Scientist: An exposed leucine stands out on a helix of our target, a DsbA family protein from Gammaproteobacteria, with nanobody side chains gathered around it.

The target sequence is: MSLRIAVSSQDHMQGNPDAIIELVEYGDYQCPYCGEAYPNVKKVQEVLGNKLRFIFRNFPLEAHPNALHAAIAAEVAGDMGKFWEMHDMLYENQNQLDDAHLITFVQKLGLNVKEFEEKFSESKYVERVEKDMEGALRSGLNGTPSFYINGVKYNGSYEASEILAYIENL

The starting nanobody is: EVQLVESGGGLVQTGGSLRLSCTASGSFFSGYFAGWYRQVPGTQYELVAGIIWETKLVYEDSVKGRFTISRDNAKNTLYLQMNSLKPEDTGMYYCAGLSKEGYEFSWGQGTQVTVSS

This is the structural model for those sequences.
């Protein structure tokens, strides 16, 4: 399986934009397995440093009642300059993703609540999330989290040591 | 565990039509995602057609206007109507989807479609 939607300037990216290793995650903020993967991705980023760029894309599962709104919250925060801060907040608080707690996170990040609430209802954010989901389905995603490394679907575990071992053998 | 069973494949001439069916156990297709993937031997799977969020239809560009995905939730059945078939449509066609409670896709065993010139 290969990544069908190439990474572009429209993606949320951390790390060196010129890195030789590209890690794409399709994830769900309410998924327990994505929550488990979250610290492992941080470890991979720490170990590889400037050799890695990390991209996060949305795939909220229907089984998780707050996942779609959490994904929209991250996208809105992104337009307000704080995507990665909201992304981290959401994964670090997976038991508290209802709309009231999303507003609490907006406040903690110093974002304007009224502006966030106005944007939260705009169709372009749900459309962005749906576009990510369509791209994942076209790329052969079979659950969350799903990882693509240099455009190739990674089918190993999300343990940092296994991801790093895979990367070392590229 | 959901079982998906495809039927309706076969040999057909260029310009012909086939209708694929996929029957699921339970209410599998009433929810999140259901779709048809295909694989030409030696290539990757590609999404041919899908239904997302119960209502959004997506199609691979080369099949738009020729293929129509639909479902009958009362029968737990997903359909792919394939018209104006071309030799490049030859491949193994798989029904797949994600249940409301699932974290990973269920896949059928596939049905062969062969389009002769």
């Amino acid at each position: 399986m290969s990544l069908r939607i190439a990474v572009s300037s429209q993606d949320h990216m951390q790390g060196n934009p010129d890195a030789i290793i590209e890690l794409v995650e399709y994830g769900d903020y309410q998924c327990p397995y994505c929550g488990e993967a979250y610290p492992n991705v941080k470890k991979v980023q720490e170990v590889l440093g400037n050799k890695l760029r990390f991209i996060f894309r949305n795939f909220p599962l229907e089984a998780h009642p707050n996942a779609l709104h959490a994904a929209i919250a991250a996208e809105v925060a992104g337009d307000m300059g704080k995507f990665w801060e909201m992304h981290d907040m959401l994964y670090e608080n997976q038991n508290q993703l209802d709309d009231a707690h999303l507003i609490t996170f907006v406040q903690k990040l110093g974002l304007n609540v009224k502006e966030f609430e106005e944007k939260f209802s705009e169709s372009k954010y749900v459309e962005r999330v749906e576009k990510d989901m369509e791209g994942a389905l076209r790329s052969g995603l079979n659950g969350t989290p799903s990882f693509y490394i240099n455009g190739v679907k990674y089918n190993g575990s999300y343990e940092a040591s296994e991801i790093l071992a895979y990367i070392e053998n590229l | 565990e959901v079982q998906l069973v495809e039927s309706g494949g076969g040999l057909v001439q260029t310009g012909g039509s086939l209708r694929l069916s996929c029957t699921a156990s339970g209410s599998f297709f009433s929810g999140y995602f259901a779709g048809w993937y295909r694989q030409v031997p030696g290539t990757q799977y590609e999404l041919v057609a899908g239904i997302i969020w119960e209502t959004k239809l997506v199609y691979e560009d080369s099949v738009k206007g020729r293929f129509t995905i639909s479902r009958d939730n009362a029968k737990n059945t997903l359909y792919l109507q394939m018209n104006s078939l071309k030799p490049e449509d030859t491949g193994m066609y798989y029904c797949a989807g994600l249940s409301k409670e699932g974290y990973e896709f269920s896949w059928g065993q596939g049905t062969q479609v062969t389009v002769s010139s």

Colleague: Numbering runs sequentially along each chain, without an antibody scheme. All structures and binding effects here are model predictions, so experiments might disagree. Each design modifies the reference, the best so far, and is compared with it.

Scientist: What does swapping the binder's leucine 98 to aspartate, in CDR3, do?

Colleague: Computed binding goes down. Leucine grazes target Phe59 and Leu61; aspartate grazes only Leu61, and binder Lys100 loses its backbone hydrogen bond with target Ala63. A charge probably suits these greasy neighbours poorly.

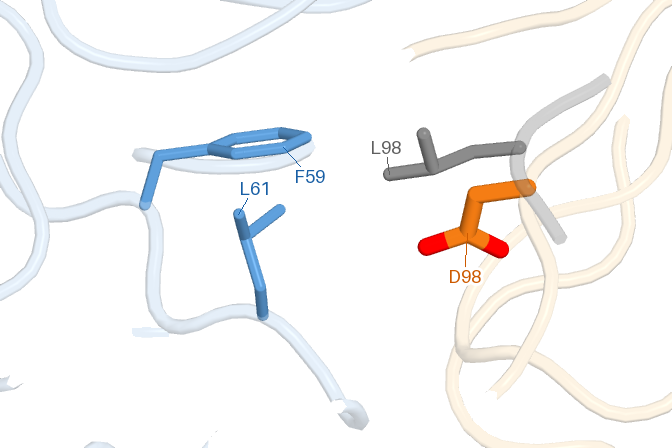
Leucine 98 to aspartate, with the old side chain gray, the new one orange, and target Phe59 and Leu61 blue. These views use one predicted model apiece and draw its polar contacts as dashes; the description keeps to bonds found in a majority of the models.

Scientist: And tyrosine 32 to glycine in CDR1, with tyrosine 59 to phenylalanine in CDR2?

Colleague: Predicted binding is about unchanged, so the reference stays. Both positions keep their backbone hydrogen bonds, to target Glu62 and Arg138 respectively. Glycine gives up packing against target Phe59, Leu61, Glu62 and Met133, but binder Trp53 gains target Pro60 and binder Ile52 gains Met133, perhaps compensating.

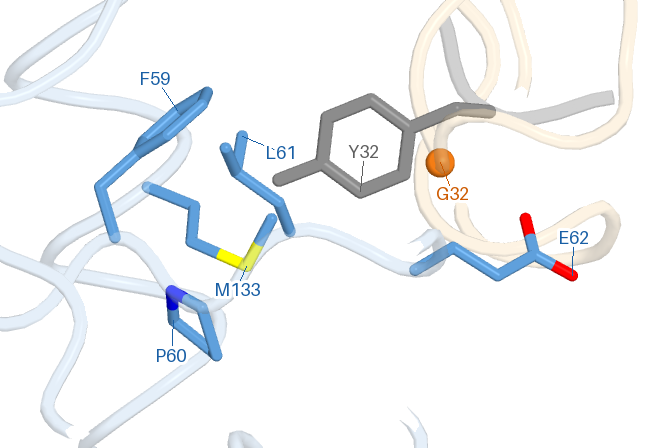
Tyrosine 32 to glycine, beside target Phe59, Pro60, Leu61, Glu62 and Met133.

Scientist: What about glycine 31 to tyrosine, in CDR1?

Colleague: It performs much like the reference in silico and isn't kept. A glancing contact with target Glu62 becomes packing and a backbone hydrogen bond, so added contacts needn't bring a gain.

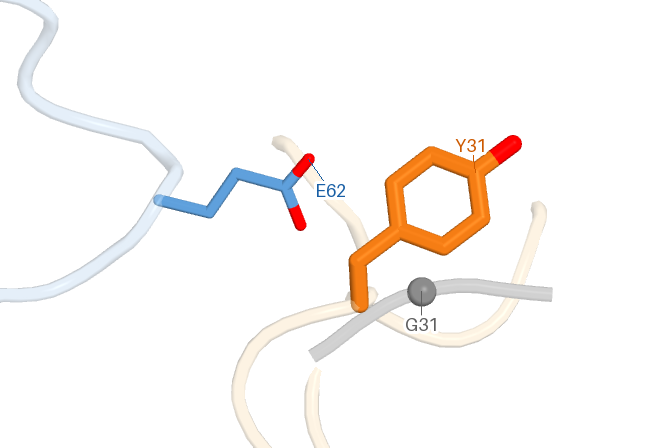
Glycine 31 to tyrosine, beside target Glu62.

Scientist: Phenylalanine 105 to tyrosine, in CDR3?

Colleague: The modelled interaction gets far weaker. The ring still meets target Leu141 and Asn142 but leaves Leu137, as does binder Leu47. The added hydroxyl may be hard to accommodate among these leucines.

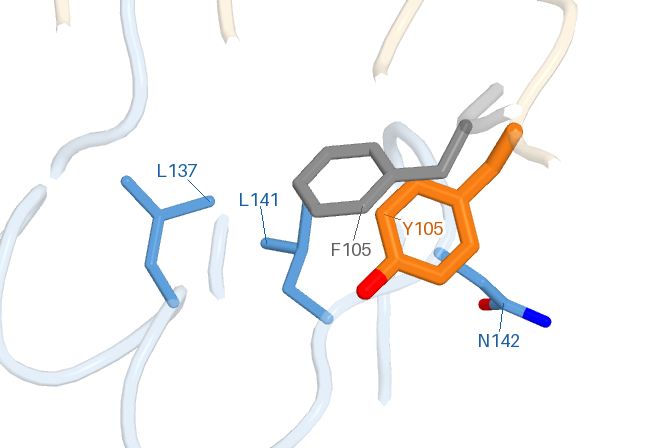
Phenylalanine 105 to tyrosine, with target Leu137, Leu141 and Asn142.

Scientist: How about tryptophan 53 to leucine with lysine 56 to arginine, both in CDR2?

Colleague: This design outperforms the reference in silico and replaces it. Leucine keeps tryptophan's contacts with target Leu68 and Met133 and adds Glu130. Arginine retains the salt bridge to target Glu134 and also pairs with Glu130, plausibly because its broad charged tip spans acids a helical turn apart. Either swap could be responsible.

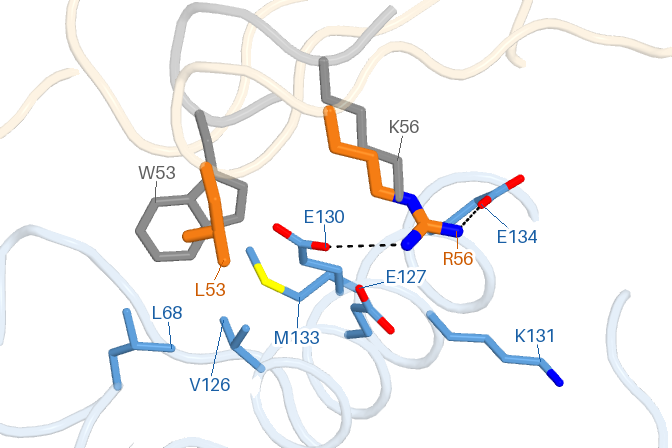
Tryptophan 53 to leucine and lysine 56 to arginine, near target Leu68, Glu130, Met133 and Glu134.

Scientist: Tyrosine 32 to lysine, with glycine 102 to glutamate in CDR3?

Colleague: That is predicted to bind far worse. Lysine keeps the backbone hydrogen bond to target Glu62 but loses the ring's packing against Pro60, Leu61 and Glu62. Glycine brushes target Ala63, whereas glutamate finds no lasting partner. The lost packing may matter, though the swaps aren't separated.

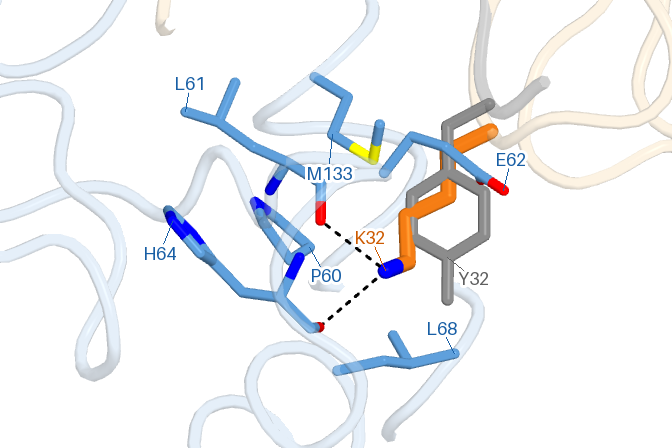
Tyrosine 32 to lysine, near target Pro60, Leu61 and Glu62.

Scientist: What happens with tyrosine 103 to glutamate, in CDR3?

Colleague: Computed binding goes up, making this the reference. Tyrosine rests against target Ala63 and His64; glutamate lies against Leu61 and His64 and hydrogen-bonds to the histidine. That polar pairing is a likely reason.

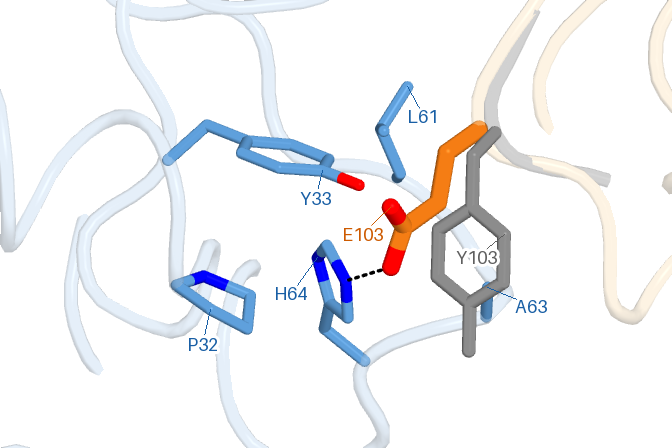
Tyrosine 103 to glutamate, with target Leu61, Ala63 and His64.

Scientist: Arginine 56 to threonine, together with tyrosine 59 to arginine?

Colleague: The pair is predicted to weaken binding. Threonine touches and hydrogen-bonds to target Glu130, but the salt bridges to Glu130 and Glu134 disappear. Binder position 59 keeps its backbone bond to target Arg138, so the lost bridges seem the likelier cause.

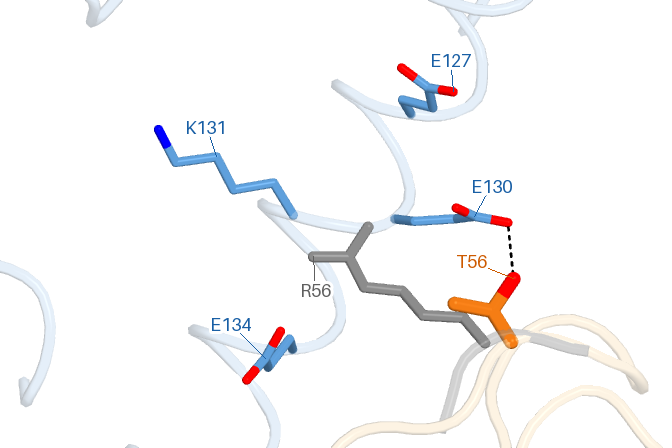
Arginine 56 to threonine, near target Glu130 and Glu134.

Scientist: And serine 30 to glutamate in CDR1, with phenylalanine 105 to tryptophan?

Colleague: Computed binding goes down sharply. Serine's hydrogen bond to target Glu62 goes, leaving an acid near an acid. Tryptophan keeps phenylalanine's packing partners but loses the backbone hydrogen bond with target Asn142. Repulsion, bulk or both could be responsible.

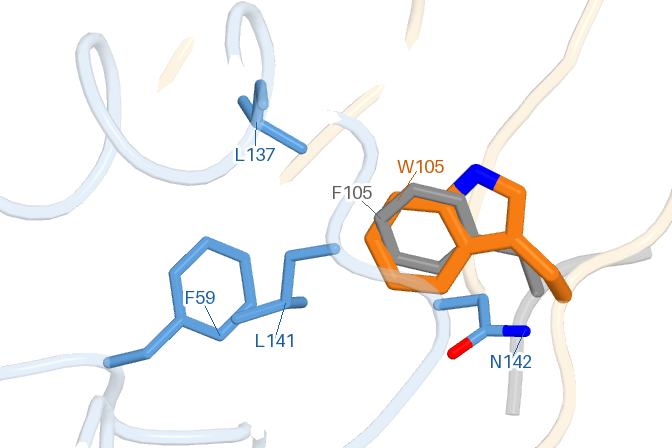
Phenylalanine 105 to tryptophan, among target Phe59, Leu137, Leu141 and Asn142.

Scientist: What about isoleucine 52 to leucine, in CDR2?

Colleague: It underperforms badly in silico. Leucine keeps target Met133, Glu134 and Leu137 and adds Glu130, so local contacts don't explain it. The changed branching may disturb CDR1: binder Ser30 and Gly31 lose hydrogen bonds to target Glu62, while binder Tyr32 gains one but leaves target Leu68.

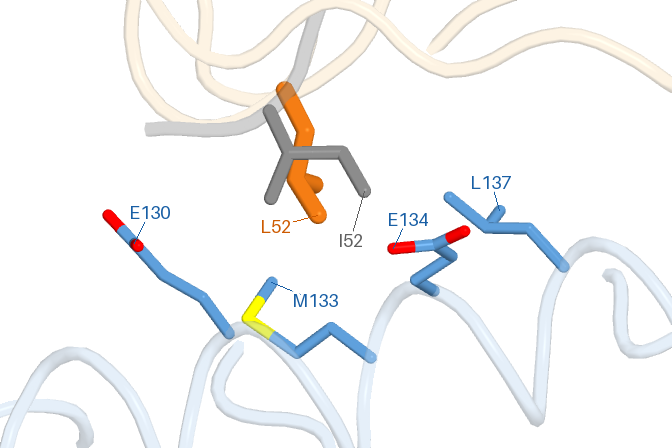
Isoleucine 52 to leucine, against target Glu130, Met133, Glu134 and Leu137.

Scientist: Serine 99 to glycine, in CDR3?

Colleague: The modelled interaction gets weaker. Neither residue touches the target consistently, so the effect looks indirect. Glycine might loosen the loop, and the hydrogen bonding to target Glu62 again shifts from binder Ser30 and Gly31 to Tyr32.

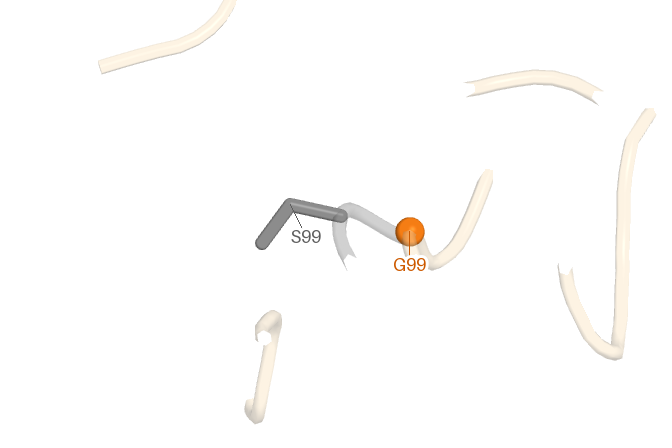
Serine 99 to glycine, with no target residue close enough to draw.

Scientist: How does isoleucine 52 to leucine fare alongside tyrosine 59 to serine?

Colleague: It is predicted to bind much worse. Leucine keeps isoleucine's helix partners, while serine loses the backbone hydrogen bond to target Arg138. A new salt bridge from binder Glu60 to target Arg4 doesn't rescue it. Given its result alone, leucine could account for the drop.

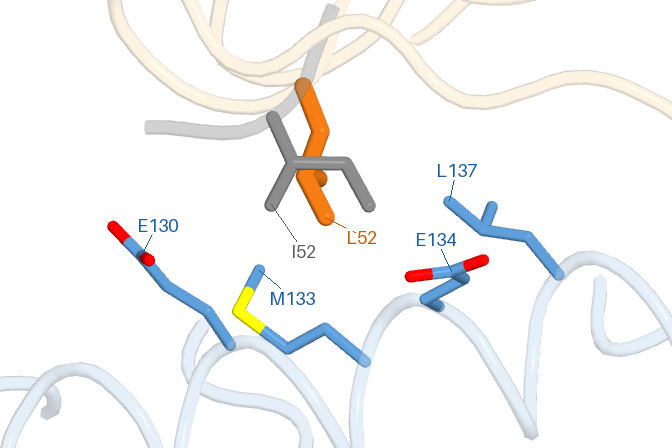
Isoleucine 52 to leucine, beside target Glu130, Met133, Glu134 and Leu137.

Scientist: Phenylalanine 33 to alanine in CDR1, with phenylalanine 105 to methionine?

Colleague: The modelled interaction gets stronger, and this becomes the reference. Alanine keeps target Leu137 and adds target Phe59. Methionine retains packing and the backbone bond with target Asn142, giving up Phe59, Leu137 and Leu141. Binder Leu98 now settles against target Leu61. Removing both rings may let the surfaces fit more closely, but neither swap earns credit alone.

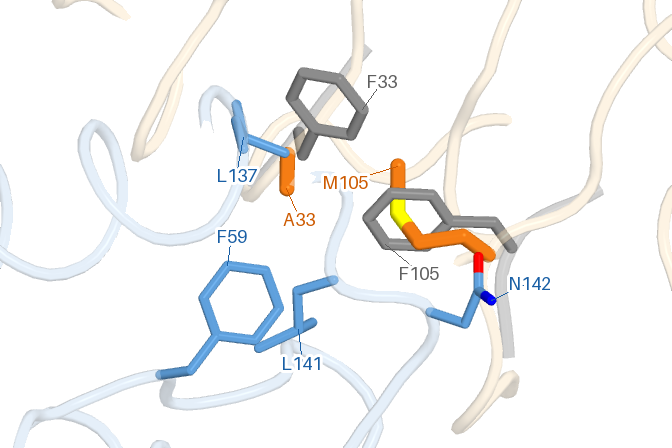
Phenylalanine 33 to alanine and phenylalanine 105 to methionine, with target Phe59, Leu137, Leu141 and Asn142.

Scientist: What of tyrosine 32 to asparagine with methionine 105 to leucine?

Colleague: Together they are predicted to weaken binding greatly. Asparagine touches target Glu62 and hydrogen-bonds to Pro60's backbone, but lacks the ring's packing against Pro60, Leu61 and Leu68. Leucine keeps target Asn142 and adds Leu141. Binder Lys100 also loses its salt bridge to target Glu62. I suspect the missing ring, without excluding leucine.

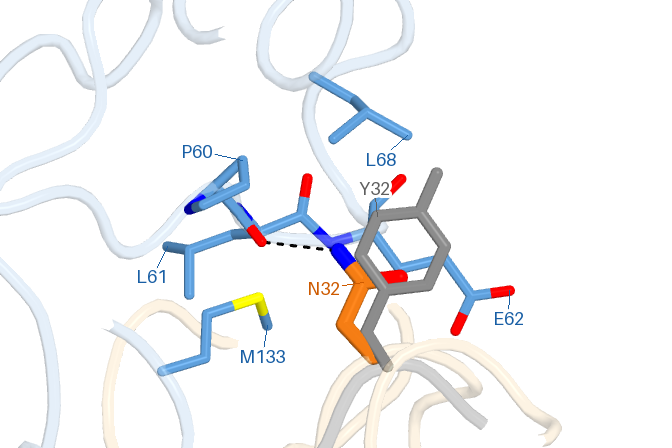
Tyrosine 32 to asparagine, near target Pro60, Leu61, Glu62 and Leu68.

Scientist: Tyrosine 32 to alanine, plus isoleucine 52 to valine?

Colleague: Computed binding goes far down. Of tyrosine's partners, alanine retains only target Glu62. Valine holds target Met133 and Leu137 but loses Glu130 and Glu134. Both smaller side chains may leave the interface underfilled.

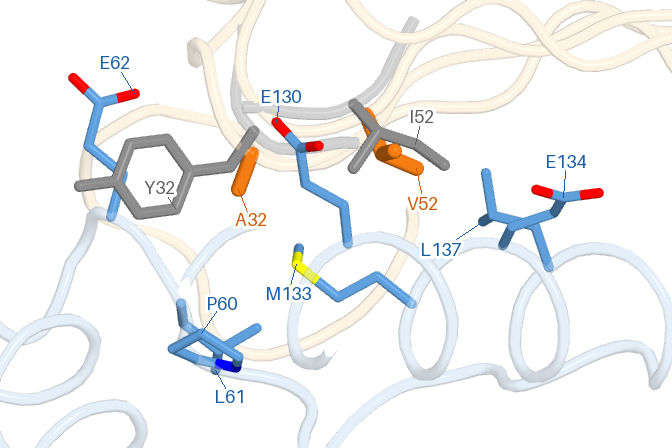
Tyrosine 32 to alanine and isoleucine 52 to valine, near target Leu61, Glu62, Met133 and Leu137.

Scientist: And tyrosine 32 to aspartate?

Colleague: This design underperforms by a wide margin in silico. Aspartate loses target Pro60 and Leu68 while keeping Leu61 and Glu62. It hydrogen-bonds to Glu62's backbone but brings negative charge near that acid, probably adding repulsion to the lost packing.

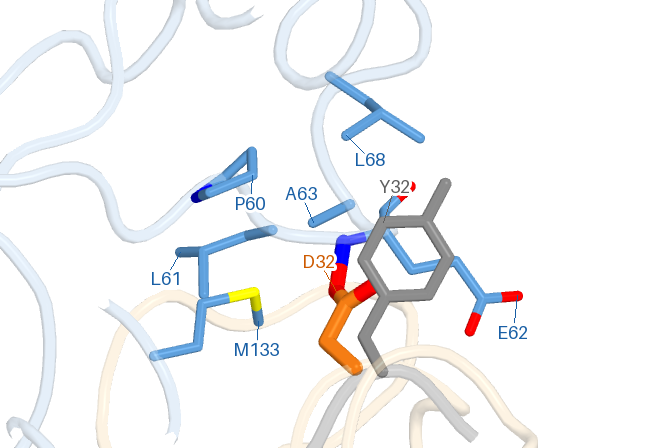
Tyrosine 32 to aspartate, beside target Pro60, Leu61, Glu62 and Leu68.

Scientist: Which design is best overall?

Colleague: The one carrying Ala33, Leu53, Arg56, Glu103 and Met105. It is predicted to bind far better than the start, with a confidently modelled interface.

Its sequence is: EVQLVESGGGLVQTGGSLRLSCTASGSFFSGYAAGWYRQVPGTQYELVAGIILETRLVYEDSVKGRFTISRDNAKNTLYLQMNSLKPEDTGMYYCAGLSKEGEEMSWGQGTQVTVSS

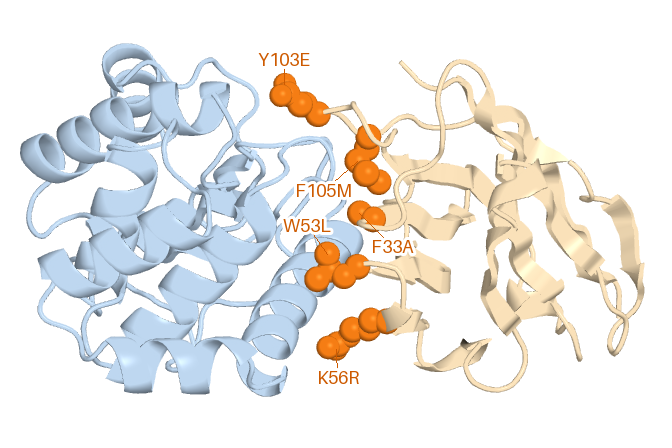
The final complex, with the target pale blue, the binder pale orange and side chains that differ from the start as orange spheres.

Scientist: So what does this target want from a binder?

Colleague: Along the target helix bearing Met133 and the exposed Leu137, the predictions favor hydrophobic packing, specifically isoleucine at binder position 52. They also favor binder Leu53 together with Arg56, whose positive charge meets target Glu130 and Glu134.

At the target loop from Phe59 to His64, they favor hydrophobic Leu98 on the binder, Glu103 as a hydrogen-bond partner for the histidine, and the ring of Tyr32. Losing that ring is tolerated only in the glycine design, which still has Trp53 and also changes position 59. Binder Ala33 and Met105 are favored as a pair, preserving the backbone bond to target Asn142.

On the binder, the predictions argue against aspartate at 32 or 98, leucine at 52, glycine at 99 and tyrosine at 105. Tryptophan at 105 and losing the charge at 56 look unfavorable too, though only paired swaps test them.